Binder replacements at a helical site on a PaREP1 family protein

The site on this PaREP1 family protein from Thermoprotei posed a problem of mixed chemistry. Aromatic and aliphatic side chains lay on a mostly helical surface among lysines, a glutamate and polar amides, so a binder had to cover nonpolar groups while leaving their charged neighbours either water or a partner. All structures and all effects on binding described here were computed rather than measured.

Target sequence: MKQFSTAKFEEEIARKFLEENLIRNSAGKTYQSWKALVAAFASKNREKLKSLFQGKVRIKGGKKVEKVDWIIAVMPSTVLKIVAQTIGGKIDVYTNLALLIHSYQYNGPDSQGILSPYINDESAKADIVKLLDIINEILKEEGVKE

Starting binder, 64 residues: EIIELKESLKIIIRRFGNERSAELLRKIIGELEDFVDTEEEARKFAKILLEAHGLDEYLPIVFQ

Here is the predicted structure of the unmutated complex.
């Protein structure tokens, strides 16, 4: 599945950024890798998502496509959590971690915890590594080769 | 330095970019503006992304 290959590609870039101590950049790629994974599982759960995302949307070129298919293809950040909740299980729970990492990418560390739960870069790095390991584990379970 | 790297990427977009390469290079420029603080970090970031996307041919133009 193309989304699984995308998730692996982004996961590998995220690890290269960690090797060079580019922690915020790694957070970004880790988040993109996770979104690709959610899109893959959303495709497997299309019928459940169809009731949530009813109707059609007009895309580039004037074509109308089912809204659910557009959501699966694009996976906008604004719907990531509700899609993950619909899929359920560990996808739902780990999406919370991905969203925390996403907020760190944009806000950096925040000692007051208002815009990011990570008080420093090392705390964020620990969670980035954890999510990358989870992504790799899921990809192996789905039969994606390294 | 970071300014020079960004200008080199913009020149590549204008002269050599197809639609896909141009989109990637614009994304690199945006991340340099938002998330990268030093010239050393910017060079590492750009190198990793250009290599990952098979755009190695632009490294000499960007990096001297």
């Amino acid at each position: 599945m193309k989304q699984f290959s995308t998730a692996k590609f982004e996961e590998e870039i995220a690890r290269k950024f960690l090797e060079e101590n580019l922690i915020r950049n790694s957070a970004g790629k880790t988040y993109q890798s996770w979104k690709a994974l959610v899109a893959a599982f959303a495709s497997k759960n299309r019928e459940k998502l169809k009731s949530l995302f009813q109707g059609k949307v007009r895309i580039k070129g004037g074509k109308k496509v089912e809204k659910v298919d557009w959501i699966i293809a694009v996976m906008p950040s604004t719907v990531l959590k509700i899609v993950a909740q619909t899929i359920g299980g560990k996808i739902d729970v780990y999406t919370n971690l991905a969203l925390l990492i996403h907020s760190y990418q944009y806000n950096g560390p925040d000692s007051q915890g208002i815009l990011s739960p990570y008080i420093n870069d090392e705390s964020a790095k620990a969670d980035i590594v954890k999510l990358l390991d989870i992504i790799n584990e899921i990809l192996k379970e789905e039969g994606v080769k390294e | 330095e970071i300014i020079e790297l960004k200008e080199s990427l913009k020149i590549i977009i204008r002269r050599f970019g197809n639609e896909r390469s141009a989109e990637l290079l614009r994304k690199i420029i945006g991340e340099l503006e938002d998330f990268v603080d030093t010239e050393e970090e910017a060079r590492k970031f750009a190198k990793i992304l250009l290599e990952a996307h098979g755009l190695d041919e632009y490294l000499p133009i960007v990096f001297q």

In the starting model, binder helix 3 supplied most of the interface. Its F45 lay against target F17 and N25, I48 against target K16, F17 and E20, and L49 against target I13 and F17. Further along, binder A52 met target F9 and I13, and binder H53 met F9. At the other end, binder K44 formed a salt bridge with target E20, and binder E41 rested on the target loop residue L22. From helix 2, binder F35 reached target Q105 and Y106, while binder K27 sat near the like charge of target K29. Each mutant was made from the parent, meaning the best design at that point, and all replacements were in the binder.

The K44->F and F45->W replacements compromised predicted affinity for the target. The first removed the charge that paired with target E20, and the second put a larger ring where phenylalanine had fitted against target F17 and N25. The mutant could not be placed reliably on the target, so the lost salt bridge and crowding were only possible causes.

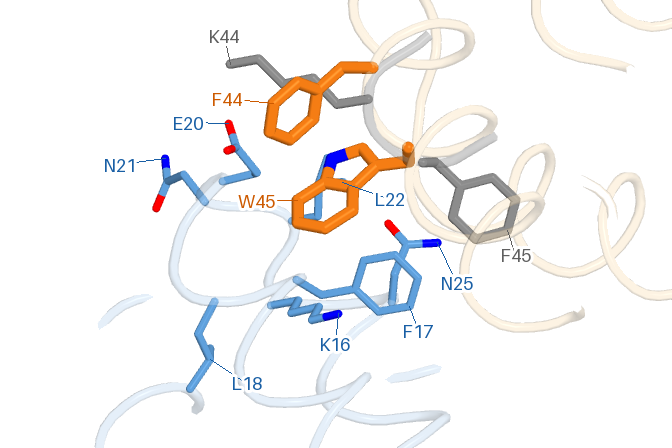
K44->F and F45->W laid onto the parent's pose near target F17, E20 and N25, with old side chains gray, new ones orange and target residues blue. Each close-up shows one of several predicted models, with close polar atoms joined by dashes; only those that persist from model to model count as bonds in the text.

Versus the parent, the mutant with D34->Q and H53->Y was predicted to bind better. Binder Y53 kept the histidine's contact with target F9 and added a hydrogen bond to target K29, plausibly through the longer reach of its hydroxyl. On helix 2, Q34 grazed target Y106, whereas the aspartate had made no lasting contact. The tyrosine offered the clearer explanation, but neither replacement was tested alone. Both were carried forward in the new parent.

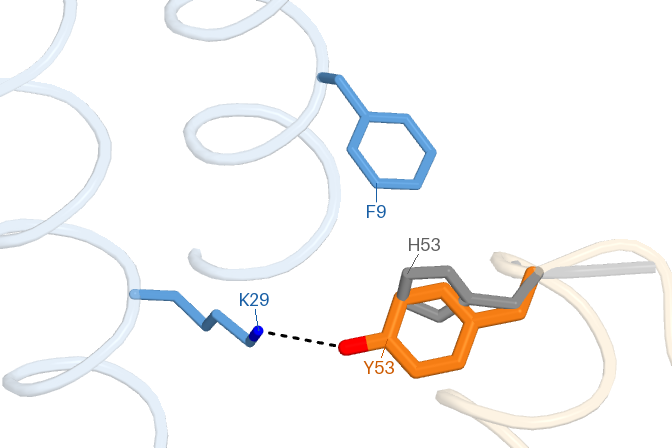
H53->Y with target F9 and K29.

Predicted affinity with E41->F and I48->W was severely compromised. Binder E41 had touched target L22 at the edge of the site, while I48 had sat centrally against target K16, F17 and E20. No dependable binding geometry emerged for the mutant. An indole may have been too bulky for the space that isoleucine filled, although the new phenylalanine could also have contributed.

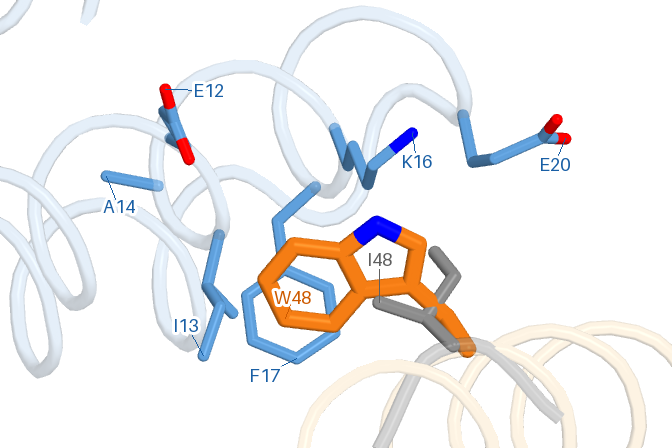
I48->W laid onto the parent's pose, with target I13, K16, F17 and E20.

When F35->M and K44->Q were introduced, the modelled complex was much weaker. A flexible thioether replaced the ring that had lain on target Q105 and Y106, and a neutral amide replaced the charged partner of target E20. The binder's position became uncertain, perhaps because contacts on helices 2 and 3 were disturbed together.

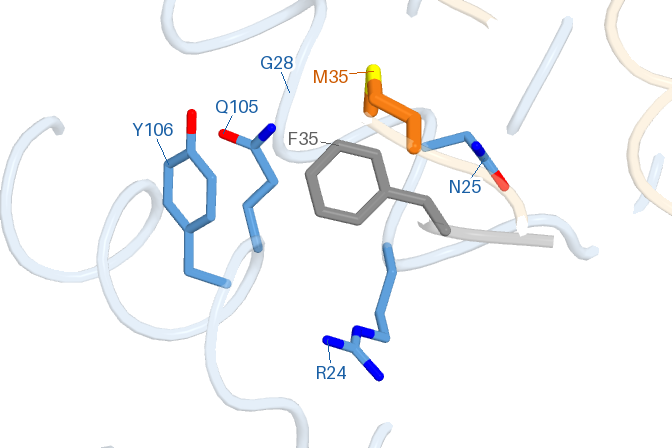
F35->M with target R24, N25, Q105 and Y106.

The Q34->L and L49->Q replacements greatly reduced expected affinity. Binder Q34 had only brushed target Y106, but L49 had covered the nonpolar side chains of target I13 and F17. An amide buried there would give up water without finding good hydrogen-bond partners. That made L49->Q the likelier cause, though the mutant gave no trustworthy complex in which to check it.

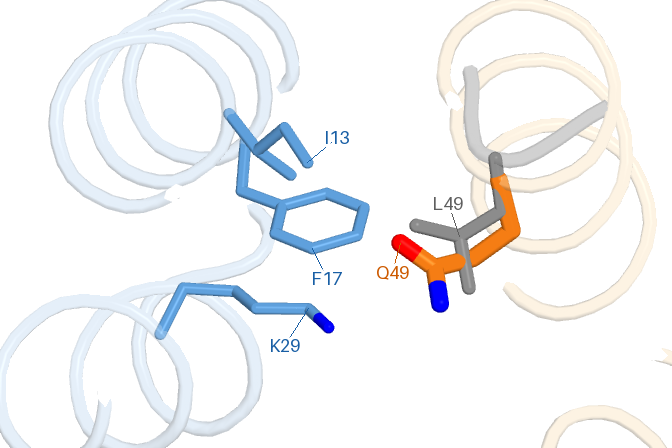
L49->Q with target I13, F17 and K29.

Following L49->W and Y53->F, the complex was predicted to be far less stable. Tryptophan kept position 49 largely nonpolar but needed much more room against target I13 and F17. Phenylalanine kept the ring that had met target F9 but lacked the hydroxyl for target K29. With no settled arrangement to inspect, overpacking at position 49 remained a reasonable guess.

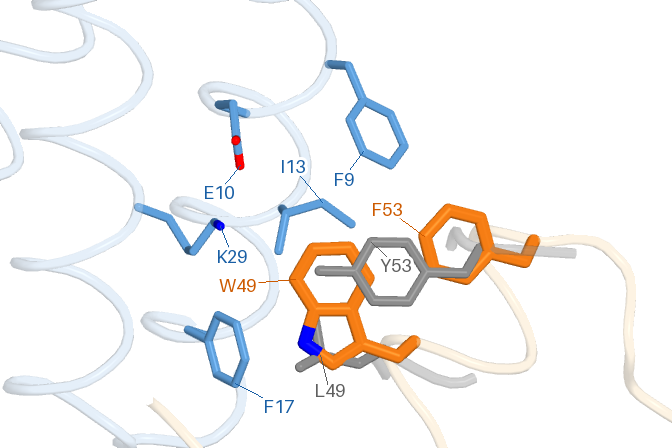
L49->W and Y53->F with target F9, I13, F17 and K29.

The F35->Y and E41->K replacements left predicted affinity about the same. Binder Y35 lay against target R24 and Q105, where phenylalanine had met Q105 and Y106. Binder K41 still rested on target L22 despite the reversed charge, suggesting that this contact used the hydrocarbon stretch common to glutamate and lysine. The hydrogen bond from binder Y53 to target K29 disappeared without an evident net cost. The parent was retained.

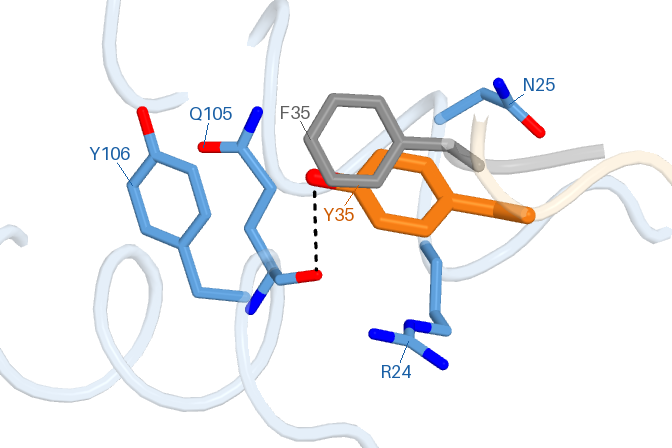
F35->Y with target R24, N25, Q105 and Y106.

Compared with the parent, the mutant with F35->L and F45->Y was expected to bind far worse. Leucine removed the flat aromatic face next to target Q105 and Y106, and tyrosine added a hydroxyl to the ring beside target F17 and N25. The binder found no well-defined place on the target. Both replacements looked conservative, but a changed shape or a buried polar group could each have spoiled a close fit.

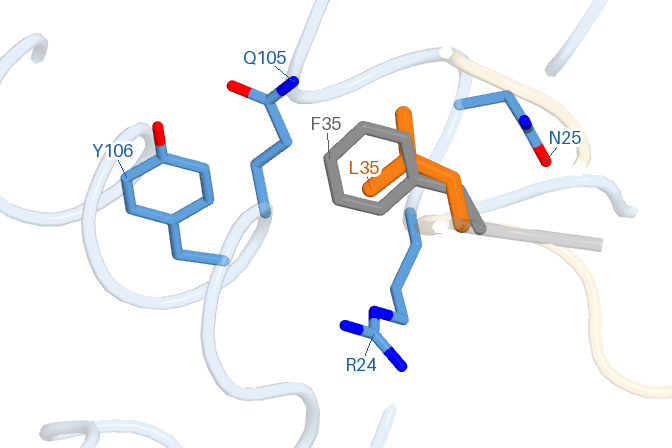
F35->L with target R24, N25, Q105 and Y106.

For F35->H and K44->N, computed affinity fell sharply. Histidine offered target Q105 and Y106 a smaller, more polar ring, while asparagine had neither the length nor the charge that lysine had presented to target E20. The new contacts could not be established, and either loss might have explained the result.

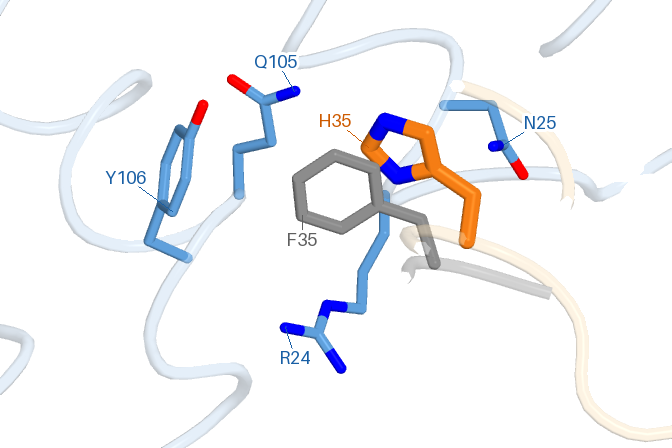
F35->H laid onto the parent's pose, with target R24, N25, Q105 and Y106.

With K44->Q and I48->R in place, the predicted complex was much weaker. Position 44 again lost the charge for its salt bridge to target E20. Arginine at position 48 might in principle have paired with that glutamate, but it also brought a positive charge to a spot bordered by target K16 and F17. No convincing docked structure resulted, consistent with a preference for a compact nonpolar residue there.

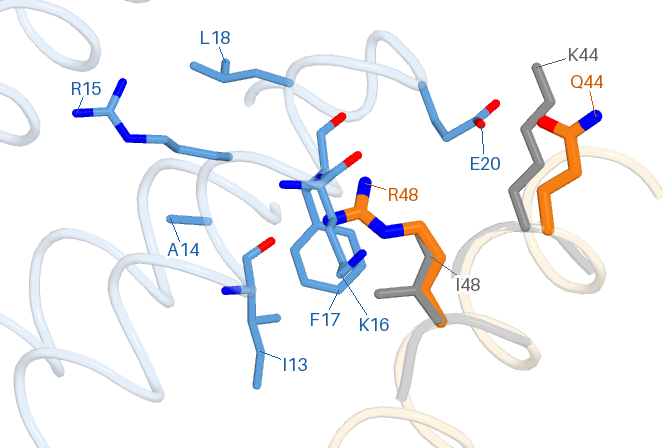
K44->Q and I48->R laid onto the parent's pose, with target K16, F17 and E20.

The E41->S and K44->I replacements reduced modelled affinity. The short S41 kept only a marginal contact with target L22. Binder I44 lay against target E20 and L22 but could form no salt bridge. Elsewhere, binder E31 gained a salt bridge with target K29, which apparently did not make up for the losses at this end of helix 3.

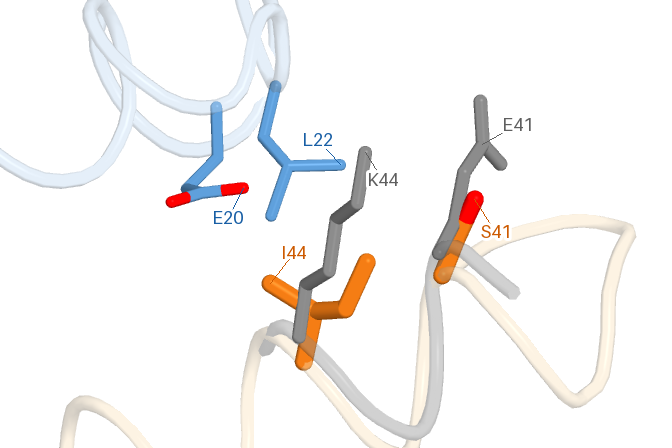
E41->S and K44->I with target E20 and L22.

Following K6->S and A46->I, the complex was predicted to be far more stable. Neither position 6 in helix 1 nor position 46 in helix 3 made persistent contact with the target, before or after, so direct contacts did not explain the gain. Isoleucine may have filled out the binder's own core and steadied helix 3, but its share could not be separated from that of the serine. This mutant became the parent.

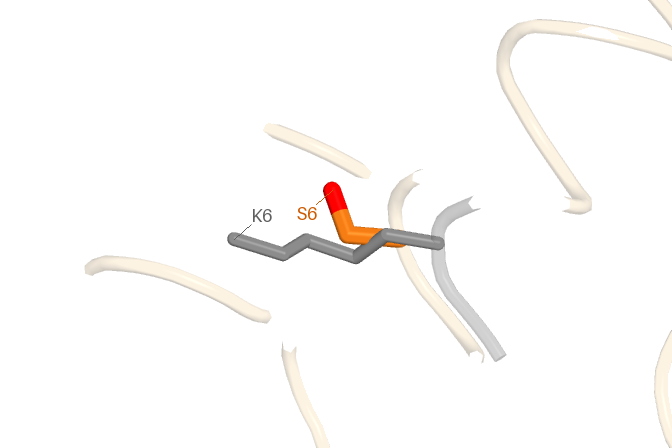
K6->S, with no target residue near enough to be drawn.

The L9->Y and I28->D replacements severely compromised predicted affinity. Neither original residue had engaged the target, but the binder now shifted, with Y9 skimming target E10, K29 and Q32, and D28 skimming target K60. Binder E33 gained a backbone hydrogen bond to target Q105, and binder Q34 lay against target N25 and hydrogen-bonded to it. In exchange, binder F35 left target Q105 and Y106, and Y53 lost its bond to target K29. Replacing two aliphatic residues may have disturbed the packing between the binder's helices.

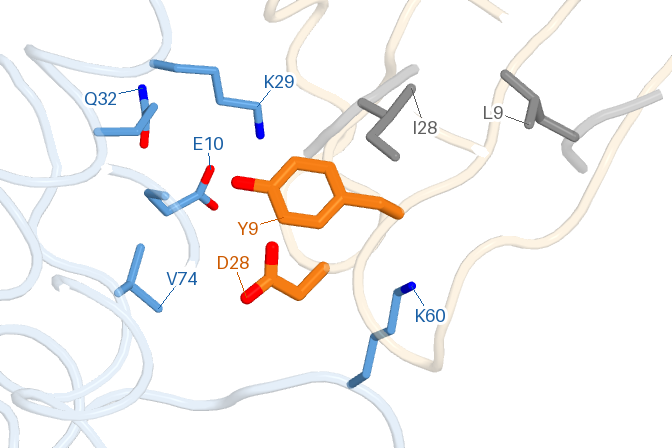
L9->Y and I28->D, with the parent laid onto the new pose near target E10, K29, Q32 and K60.

Versus the parent, the mutant with L9->Y and S21->L was computed to bind far worse. Neither the old nor the new side chains held a contact with the target, yet the hydrogen bond between binder Y53 and target K29 was lost. An earlier mutant had lost that bond without a net penalty, so an indirect effect on the binder's fold seemed a likelier cause than the bond alone.

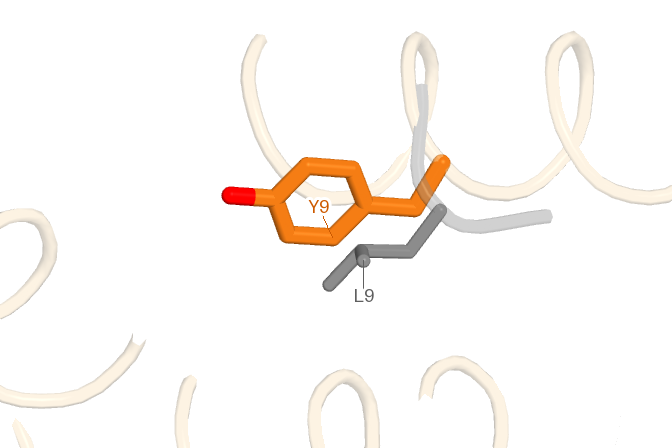
L9->Y, with no target residue close enough to show.

Expected affinity with E7->K and D56->Y was lower. These positions, in helices 1 and 4, had no regular contact with the target in either design, and the interface offered no explanation. The pair did make the binder more positive, which might have mattered within its fold or near the target's basic residues.

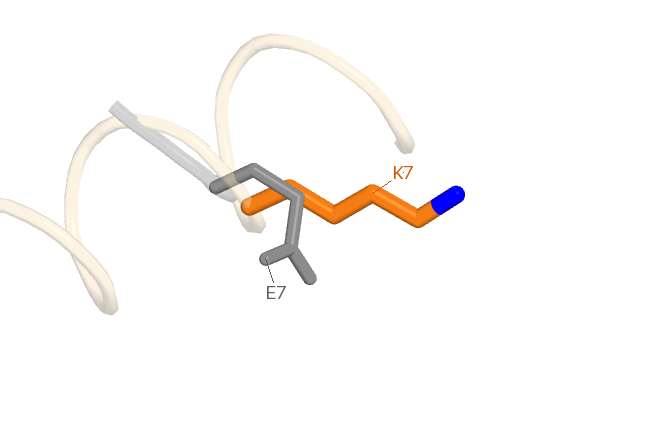
E7->K, with no target residue within drawing range.

When L9->Y and L59->I were introduced, the modelled complex was much weaker. Both positions stayed out of the interface, while binder F35 gained a contact with target R24 and Y53 lost its hydrogen bond to target K29. Every mutant containing L9->Y had fared much worse, suggesting that helix 1 accommodated the larger, more polar ring poorly, although it was never tested alone.

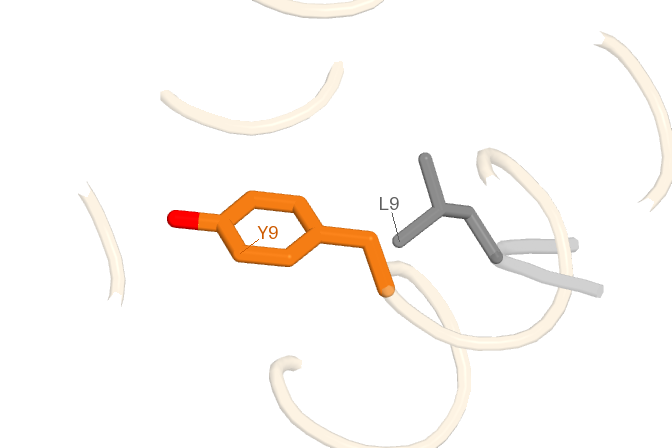
L9->Y, with no target residue nearby to draw.

The best design overall carried K6->S, D34->Q, A46->I and H53->Y, and was predicted to bind far better than the starting binder. Its interface was modelled with confidence and included a hydrogen bond from binder E31 to target N25.

Final sequence: EIIELSESLKIIIRRFGNERSAELLRKIIGELEQFVDTEEEARKFIKILLEAYGLDEYLPIVFQ

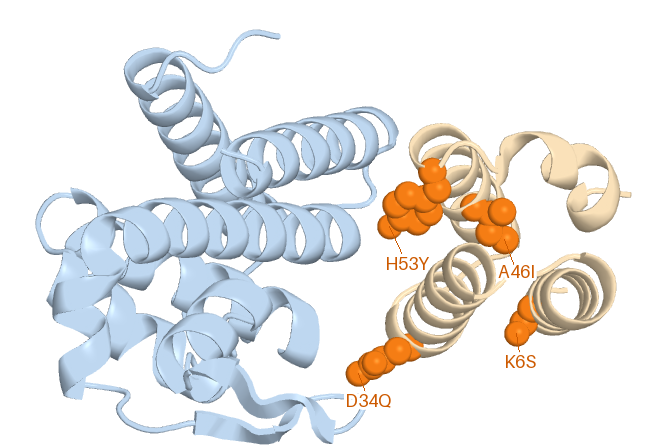
The whole final complex, with the target pale blue, the binder pale orange and the side chains that differ from the start as orange spheres.

The predictions favored a binder whose helix 3 laid a closely fitted nonpolar face over target F9, I13 and F17, using phenylalanine at 45, medium-sized aliphatic residues at 48 and 49, and alanine at 52, which was never varied. Around that face they favored lysine at 44 to pair with target E20, tyrosine at 53 to meet target F9 and K29, and phenylalanine or tyrosine at 35 beside target Q105. Position 41 appeared to accept a long side chain of either charge against target L22. Glutamine at 34 was favored in company with Y53, and serine at 6 with isoleucine at 46 showed that positions outside the interface could matter greatly.

The predictions disfavored mutants that put bulky or polar groups at binder positions 45, 48 or 49, removed the charge at 44, or gave up the six-membered ring at 35. Away from the interface, they most consistently disfavored those with tyrosine at 9. Because replacements always came in pairs, each preference at a single position remained an inference.